Designing a minibinder against a bacterial MbtH domain protein

The target is a bacterial MbtH domain protein, and the binder is a 68-residue minibinder.

Target sequence: MNELVQRLSEGEHPVEASLRPEKTATALKESIDRGYVHIKFTDTRGGTDLGVRLDREASNFNEADFEHQTGKVQLVGNLTLNYVKVRCIADIDLATLEGKGYLEPVEA

Starting binder: GPPPLSEKAVNMYFEEIVTMFKFYGVSPEKIASVARDIRKEIRKKGDRMNQTILLKIGDKYLDKLLAQ

Predicted structure:
Amino acid sequence: MNELVQRLSEGEHPVEASLRPEKTATALKESIDRGYVHIKFTDTRGGTDLGVRLDREASNFNEADFEHQTGKVQLVGNLTLNYVKVRCIADIDLATLEGKGYLEPVEA
Amino acid sequence: GPPPLSEKAVNMYFEEIVTMFKFYGVSPEKIASVARDIRKEIRKKGDRMNQTILLKIGDKYLDKLLAQ
């Protein structure tokens, strides 16, 4: 299995919502509504920025207040990293747009 | 220069960018208009390609397409 995939699948890693040019809760909400969210793992050299196809059924927005930029979201989605299909699970605080996340290789 | 990517790898990276563009509602015609340039940039990076570089390439062309 690819070394980076294995590394990001073990334990929890610091992440942030990767939004350009502006890092705002509004921009994050727009990405969520689009169904495609950029999540960056910040503990790798230069960071690992991932485009994640959001799985709304698996994600949780119950504690989110995007208007007041408070609370949190749990984002769950899918991507392919270095030929490995993975799920990405990330808990993001809306005040900081940062949190913790990890990958899970998809078996089939 | 960096070792070249296989065409399989080039195609994999290109399809990730196409997926991004589709989520932003970019038409197939607009995607086709930049496909050659995107593939050229991917090949130029060689084995230095990673997901961060890929998304930067995608963002660059997405910005151009949305400004049209």

The site on the target spans strand residues, including Y36, H38, D49, L50, R53 and L81, together with helix residue R34 and loops bearing R20, G46, G47, N82 and Y83. The binder meets it with helices 1 and 3. All structures and binding outcomes here are computational predictions, and none has been measured.

Each step changes the running best, initially the starting binder, and is compared with it. Substitutions are always in the binder and carry forward only where stated.

1. Q: E16 in helix 1 lightly brushes target Y36 and T80. Does E16W strengthen or weaken the complex?
A: It is predicted to weaken it greatly. No reliable binding arrangement emerges, so the new contacts are unknown. The bulky indole may not fit where the flexible glutamate does.

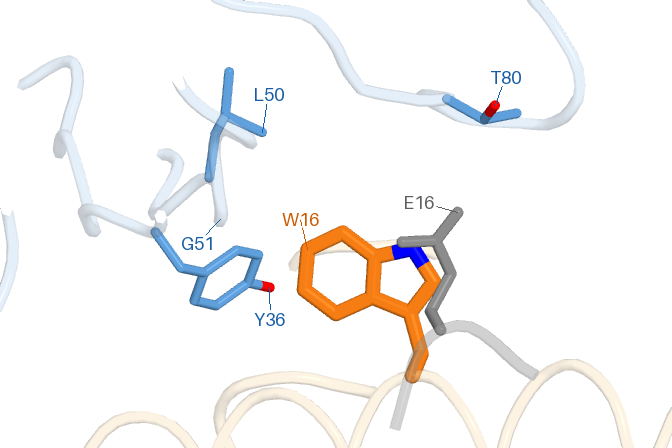
E16W beside target Y36, L50, G51 and T80, with the old side chain gray, the new one orange and target residues blue. Only one of the repeated predictions is pictured each time, with dashes for its possible hydrogen bonds; the text follows the consensus of the predictions, so the two can differ.

2. Q: T52 in helix 3 hydrogen-bonds to the backbone of target G47 and D49. What is the effect of T52N?
A: Neutral: predicted binding is about the same. Asparagine keeps those bonds and also reaches the backbone of target G46. It seems to fill the same polar role, with no evident reward for the added bond.

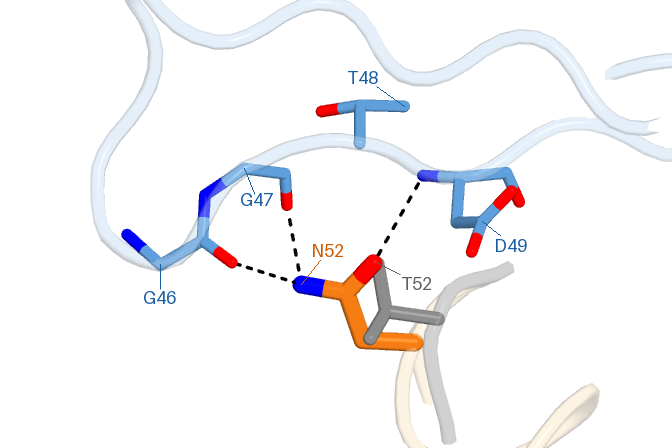
T52N with target G46, G47, T48 and D49.

3. Q: In helix 1, A9 grazes target Y83, while I17 has no lasting target contact. Does A9L/I17A strengthen, weaken or preserve binding?
A: It strengthens binding, by this estimate, and becomes the running best. L9 rests against target Y83, and A17 stays out of contact. Leucine may cover the aromatic ring better, though this step cannot separate the two substitutions.

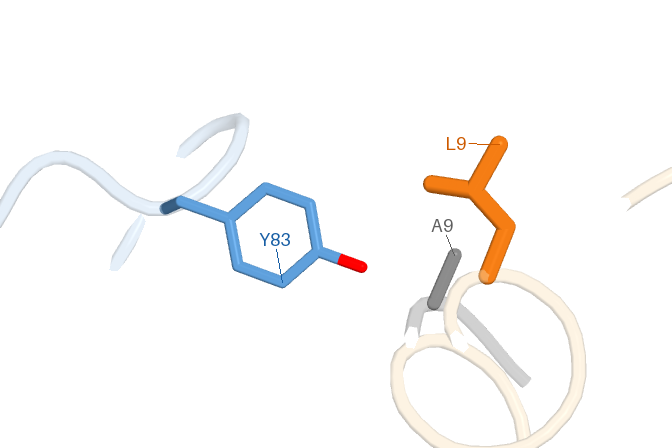
A9L with target Y83.

4. Q: Binder T52 still bonds to the backbone of target G47 and D49. How does T52H rate?
A: Harmful to predicted binding, most likely. Histidine lies against target D49 without threonine's backbone hydrogen bonds. In this design, its ring may be poorly placed to replace the small hydroxyl group.

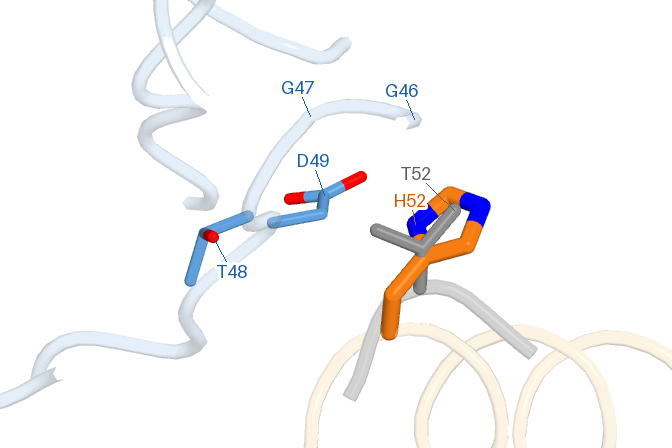
T52H with target G46, G47, T48 and D49.

5. Q: In helix 1, L9 lies against target Y83 and Y24 against target R34. Does L9F/Y24W strengthen or weaken the complex?
A: It weakens the modelled complex greatly, and the binder cannot be placed with confidence. Both side chains grow, so crowding is plausible, but either could be responsible.

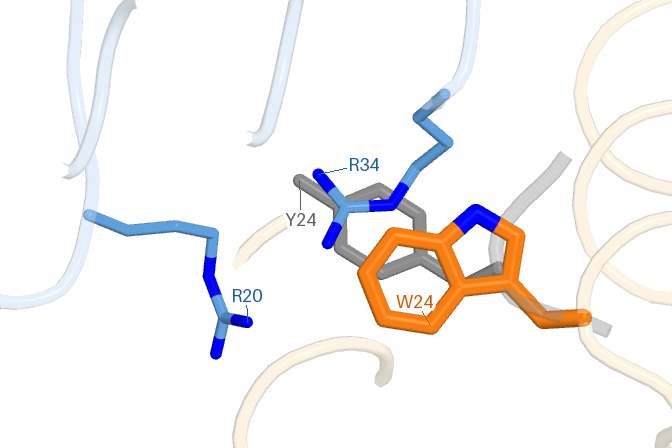
Y24W laid onto the earlier design's pose, with target R20 and R34.

6. Q: T19 in helix 1 makes only glancing contact with target Y36. What is the effect of T19V?
A: Unfavourable: predicted binding suffers. Valine just brushes target Y36 and R53, and binder L62 loses its packing against target R20. Replacing a hydroxyl with a methyl changes size very little, which suggests that polarity is useful here.

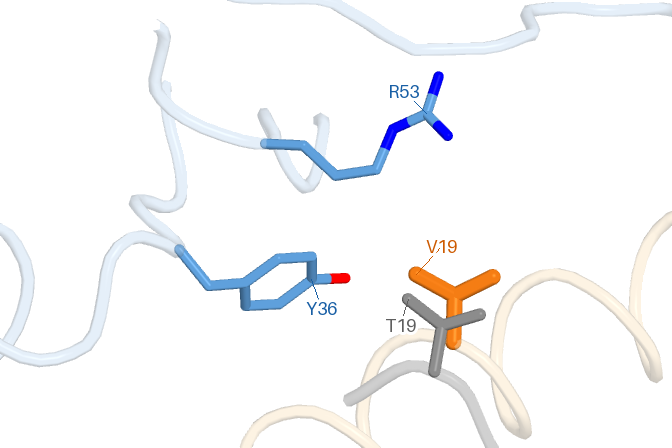
T19V with target Y36 and R53.

7. Q: Binder T19 skims target Y36, and Q51 in helix 3 nestles against target L50 and L81. Does T19H/Q51R strengthen, weaken or preserve binding?
A: It weakens binding greatly, by this estimate. There is no dependable model of the contacts. A long, charged arginine may sit badly beside the leucines, although the histidine could also be at fault.

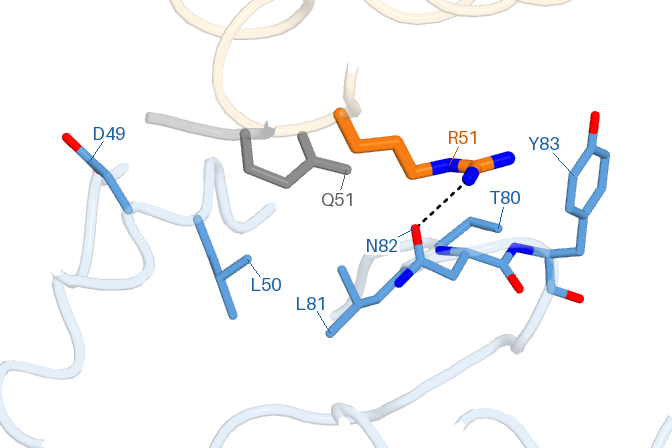
Q51R with target D49, L50, T80, L81, N82 and Y83.

8. Q: Binder Q51 contacts target L50 and L81, while its neighbour T52 bonds to the backbone of target G47 and D49. How does Q51H/T52R rate?
A: Most likely harmful to computed binding. H51 retains the leucine contacts, but R52 merely leans on target G46. The missing backbone bonds offer a possible reason, though neither substitution is tested alone.

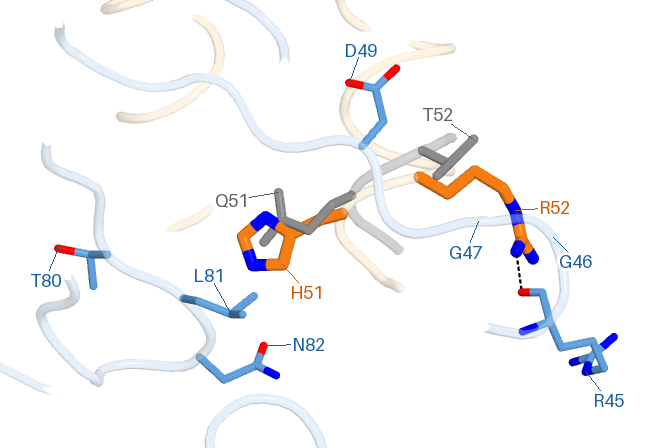
Q51H/T52R with target residues including G46, G47, D49 and L81.

9. Q: M20 in helix 1 sits against target Y36 and H38, and D59 in helix 3 forms a salt bridge with target R20. Does M20I/D59E strengthen or weaken the complex?
A: It is expected to weaken it severely. The binder finds no convincing placement. Branched isoleucine may fit the rings less well than flexible methionine, or the longer acid may disturb the salt bridge.

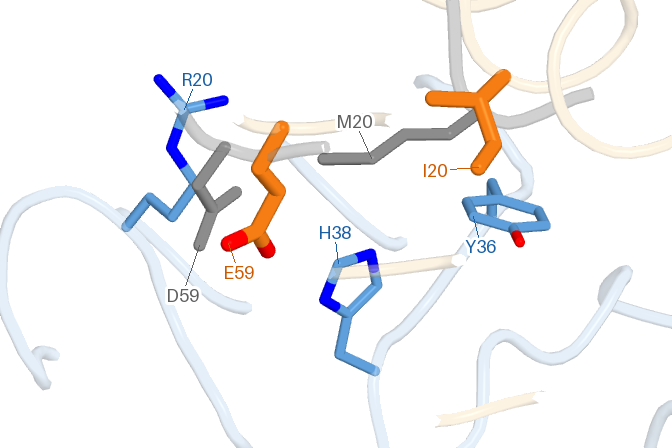
M20I/D59E with target R20, Y36 and H38.

10. Q: Binder D59 pairs with target R20. What is the effect of D59E alone?
A: Neutral: predicted binding is essentially unaltered. Glutamate keeps the salt bridge and lies along target R20, while binder L62 loses contact with that arginine. Either acid seems to serve, which points to M20I as the likelier problem in step 9.

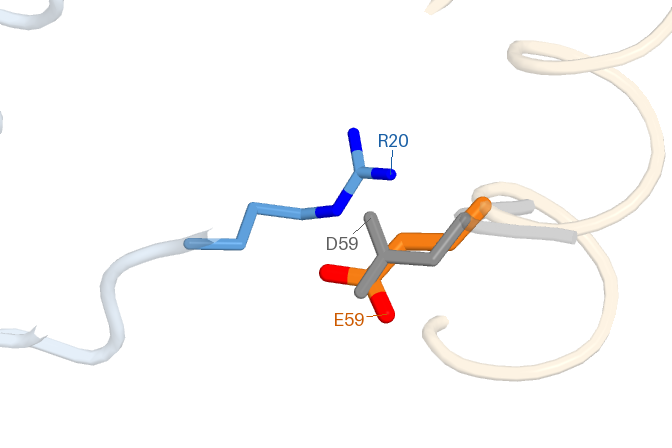
D59E with target R20.

11. Q: E15 and K22 in helix 1 make no persistent target contact. Does E15D/K22V strengthen, weaken or preserve binding?
A: It strengthens binding, by this estimate, and both substitutions join the running best. Neither new residue engages the target steadily, so the contacts do not explain the gain.

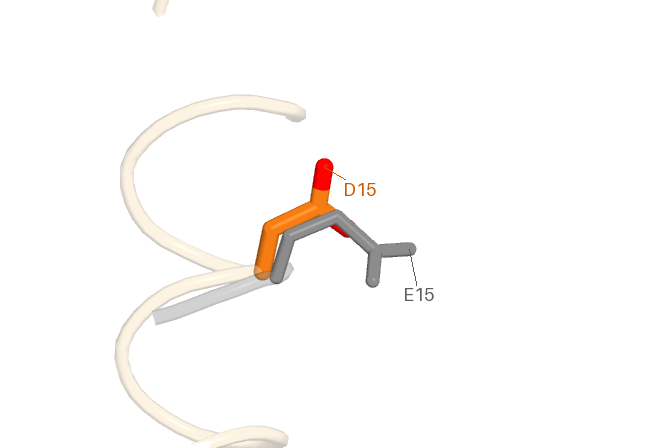
E15D, with no target residue close enough to be drawn.

12. Q: Binder E16 grazes target Y36, and binder Y24 now rests against target R20 and R34. How does E16F/Y24E rate?
A: Very harmful, according to the prediction, which yields no trustworthy bound structure. As in step 1, an aromatic ring may be unsuitable at position 16. Glutamate at 24 could complement the arginines' charge, but it gives up tyrosine's broad packing surface. Either substitution may account for the loss.

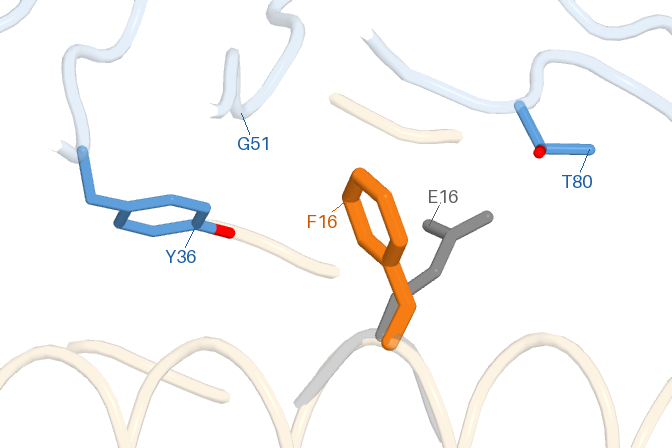
E16F laid onto the earlier design's pose, with target Y36, G51 and T80.

13. Q: F23 in helix 1 lies against target R34, G35, Y36 and R53. Does F23Y strengthen or weaken the complex?
A: It is predicted to strengthen it, giving a new running best. Tyrosine touches the same residues. Its hydroxyl may suit the polar surroundings of the arginines while its ring preserves the packing, although no new hydrogen bond is seen.

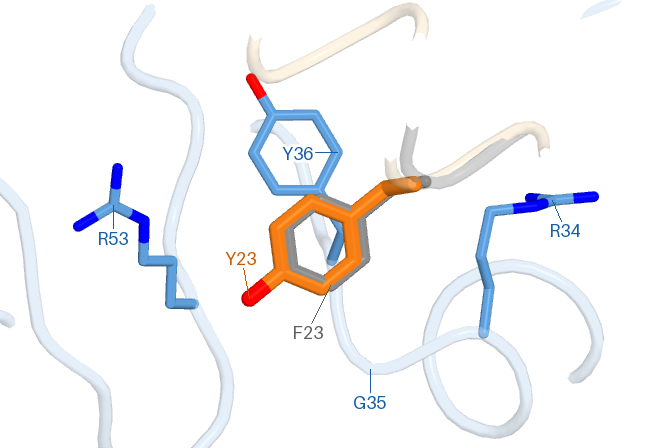
F23Y with target R34, G35, Y36 and R53.

14. Q: K8 in helix 1 meets target Y83 through packing and a backbone hydrogen bond. Binder Q51 touches target L50 and L81 and now hydrogen-bonds to N82. What is the effect of K8W/Q51N?
A: Strongly unfavourable: predicted binding suffers badly. W8 keeps both kinds of contact, but N51 retains only target L50. Binder L9 gains a backbone bond to target Y83, binder T19 shifts from target Y36 to R53, and binder Y24 loses target R20. Asparagine may be too short for its site, though tryptophan could contribute to the rearrangement.

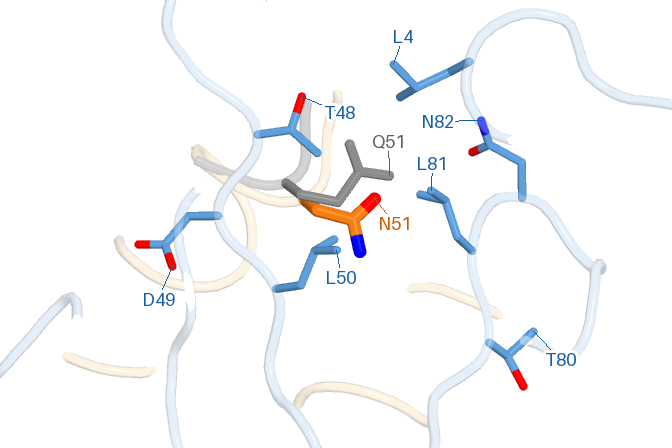
Q51N with target residues including L50, L81 and N82.

15. Q: Binder L9 now only brushes target Y83, while binder Y23 contacts target R34, G35, Y36 and R53. Does L9A/Y23F strengthen, weaken or preserve binding?
A: It weakens binding greatly, by this estimate. A9 makes a backbone hydrogen bond to target Y83 and F23 keeps the same partners, but binder Q51 loses its bond to target N82. These modest changes hardly explain so large a drop, although it agrees with the gains in steps 3 and 13.

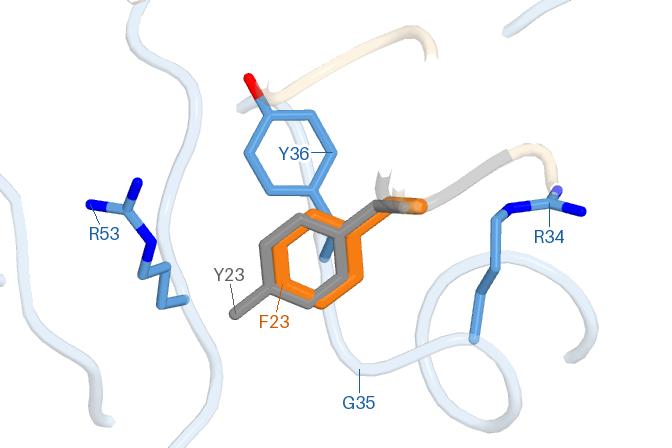
Y23F with target R34, G35, Y36 and R53.

16. Q: Binder M20 rests on target Y36, and L55 in helix 3 fits against target H38 and D49. How does M20Y/L55N rate?
A: Most likely very harmful to modelled binding. No reliable complex emerges. Tyrosine may crowd the target's strands, while asparagine removes a hydrophobic side chain from them, and their separate effects are unknown.

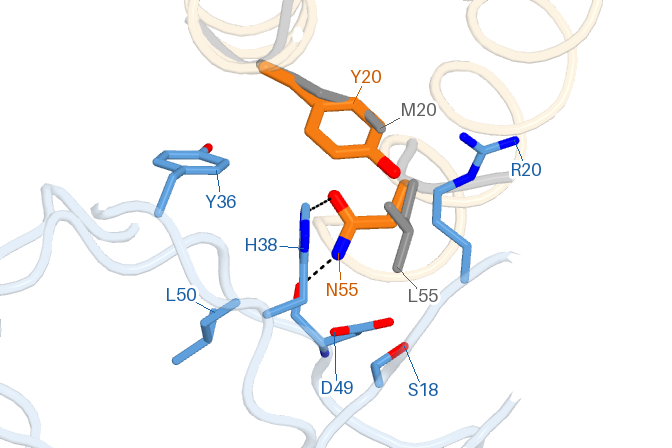
M20Y/L55N with target residues including Y36, H38, D49 and L50.

17. Q: Binder L55 contacts target H38 and D49. Does L55M strengthen or weaken the complex?
A: It weakens the predicted complex greatly. Methionine keeps target D49 but loses H38. Binder T19 also loses its packing with target Y36, and binder Y24 loses contact with target R20 and a hydrogen bond to R34. Leucine's branched shape may seat the binder in a way that hydrophobicity alone cannot.

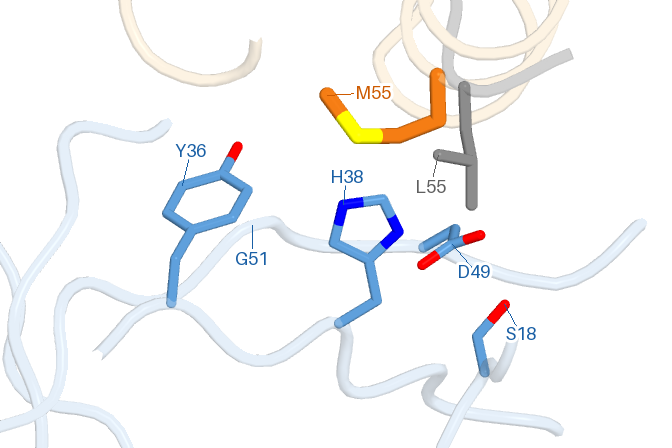
L55M with target S18, Y36, H38, D49 and G51.

18. Q: Binder T52 hydrogen-bonds to the backbone of target G47 and D49. What is the effect of T52H on the present running best?
A: Favourable: predicted binding improves, and the substitution is kept. H52 hydrogen-bonds to target D49. Binder E16 gains a hydrogen bond to target Y36 and a salt bridge with R53, and binder T19 also bonds to R53, while binder Y23 loses target G35. The same substitution fares worse in step 4, before E15D, K22V and F23Y are present. Those changes may allow a slightly different seating that suits histidine.

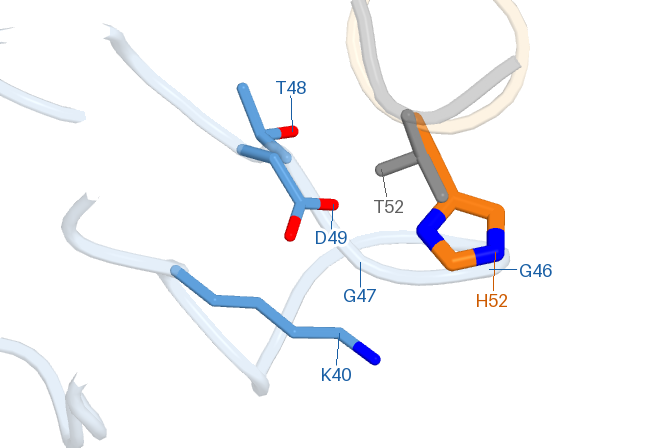
T52H with target K40, G46, G47, T48 and D49.

The best design overall comes from step 18 and carries A9L/E15D/I17A/K22V/F23Y/T52H. It is predicted to bind far better than the starting binder, with a confidently modelled interface.

Final binder: GPPPLSEKLVNMYFDEAVTMFVYYGVSPEKIASVARDIRKEIRKKGDRMNQHILLKIGDKYLDKLLAQ

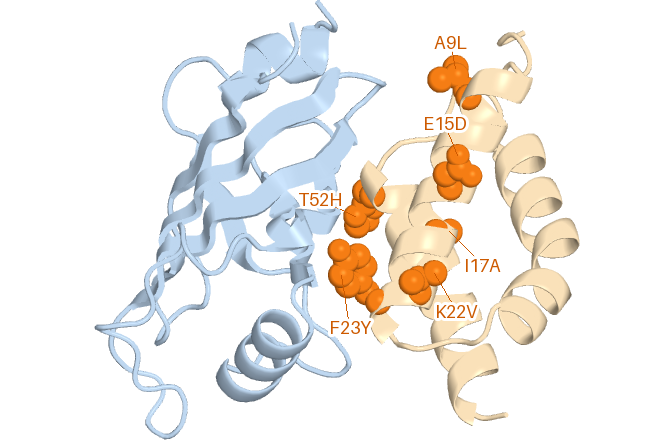
The whole final complex, with the target pale blue, the binder pale orange and side chains that differ from the start as orange spheres.

On binder helix 1, the predictions favour K8 and M12 against target Y83, and flexible M20 against target Y36 and H38. Polar side chains suit positions 16 and 19, where an acid and a hydroxyl engage the patch formed by target Y36 and R53. Tyrosines at 23 and 24 offer flat rings with polar tips to the target's arginines. A9L/I17A and E15D/K22V are favoured as pairs, though none of these positions is a main contact in the final model.

On helix 3, the predictions favour glutamine's reach at 51 toward target L50 and L81, and leucine's shape at 55 against target H38 and D49. Position 52 does best with a side chain that hydrogen-bonds to target D49, which histidine manages only in the later design. Target R20 is met by the binder's acidic D59 and D63 and by L62, with glutamate tolerated at 59.

The predictions argue against tryptophan at 16, valine at 19 and methionine at 55. Replacing M20, Y24 or Q51 also looks risky, although that evidence comes only from paired substitutions. Overall, they favour closely matched shapes and well-placed polar groups over added bulk.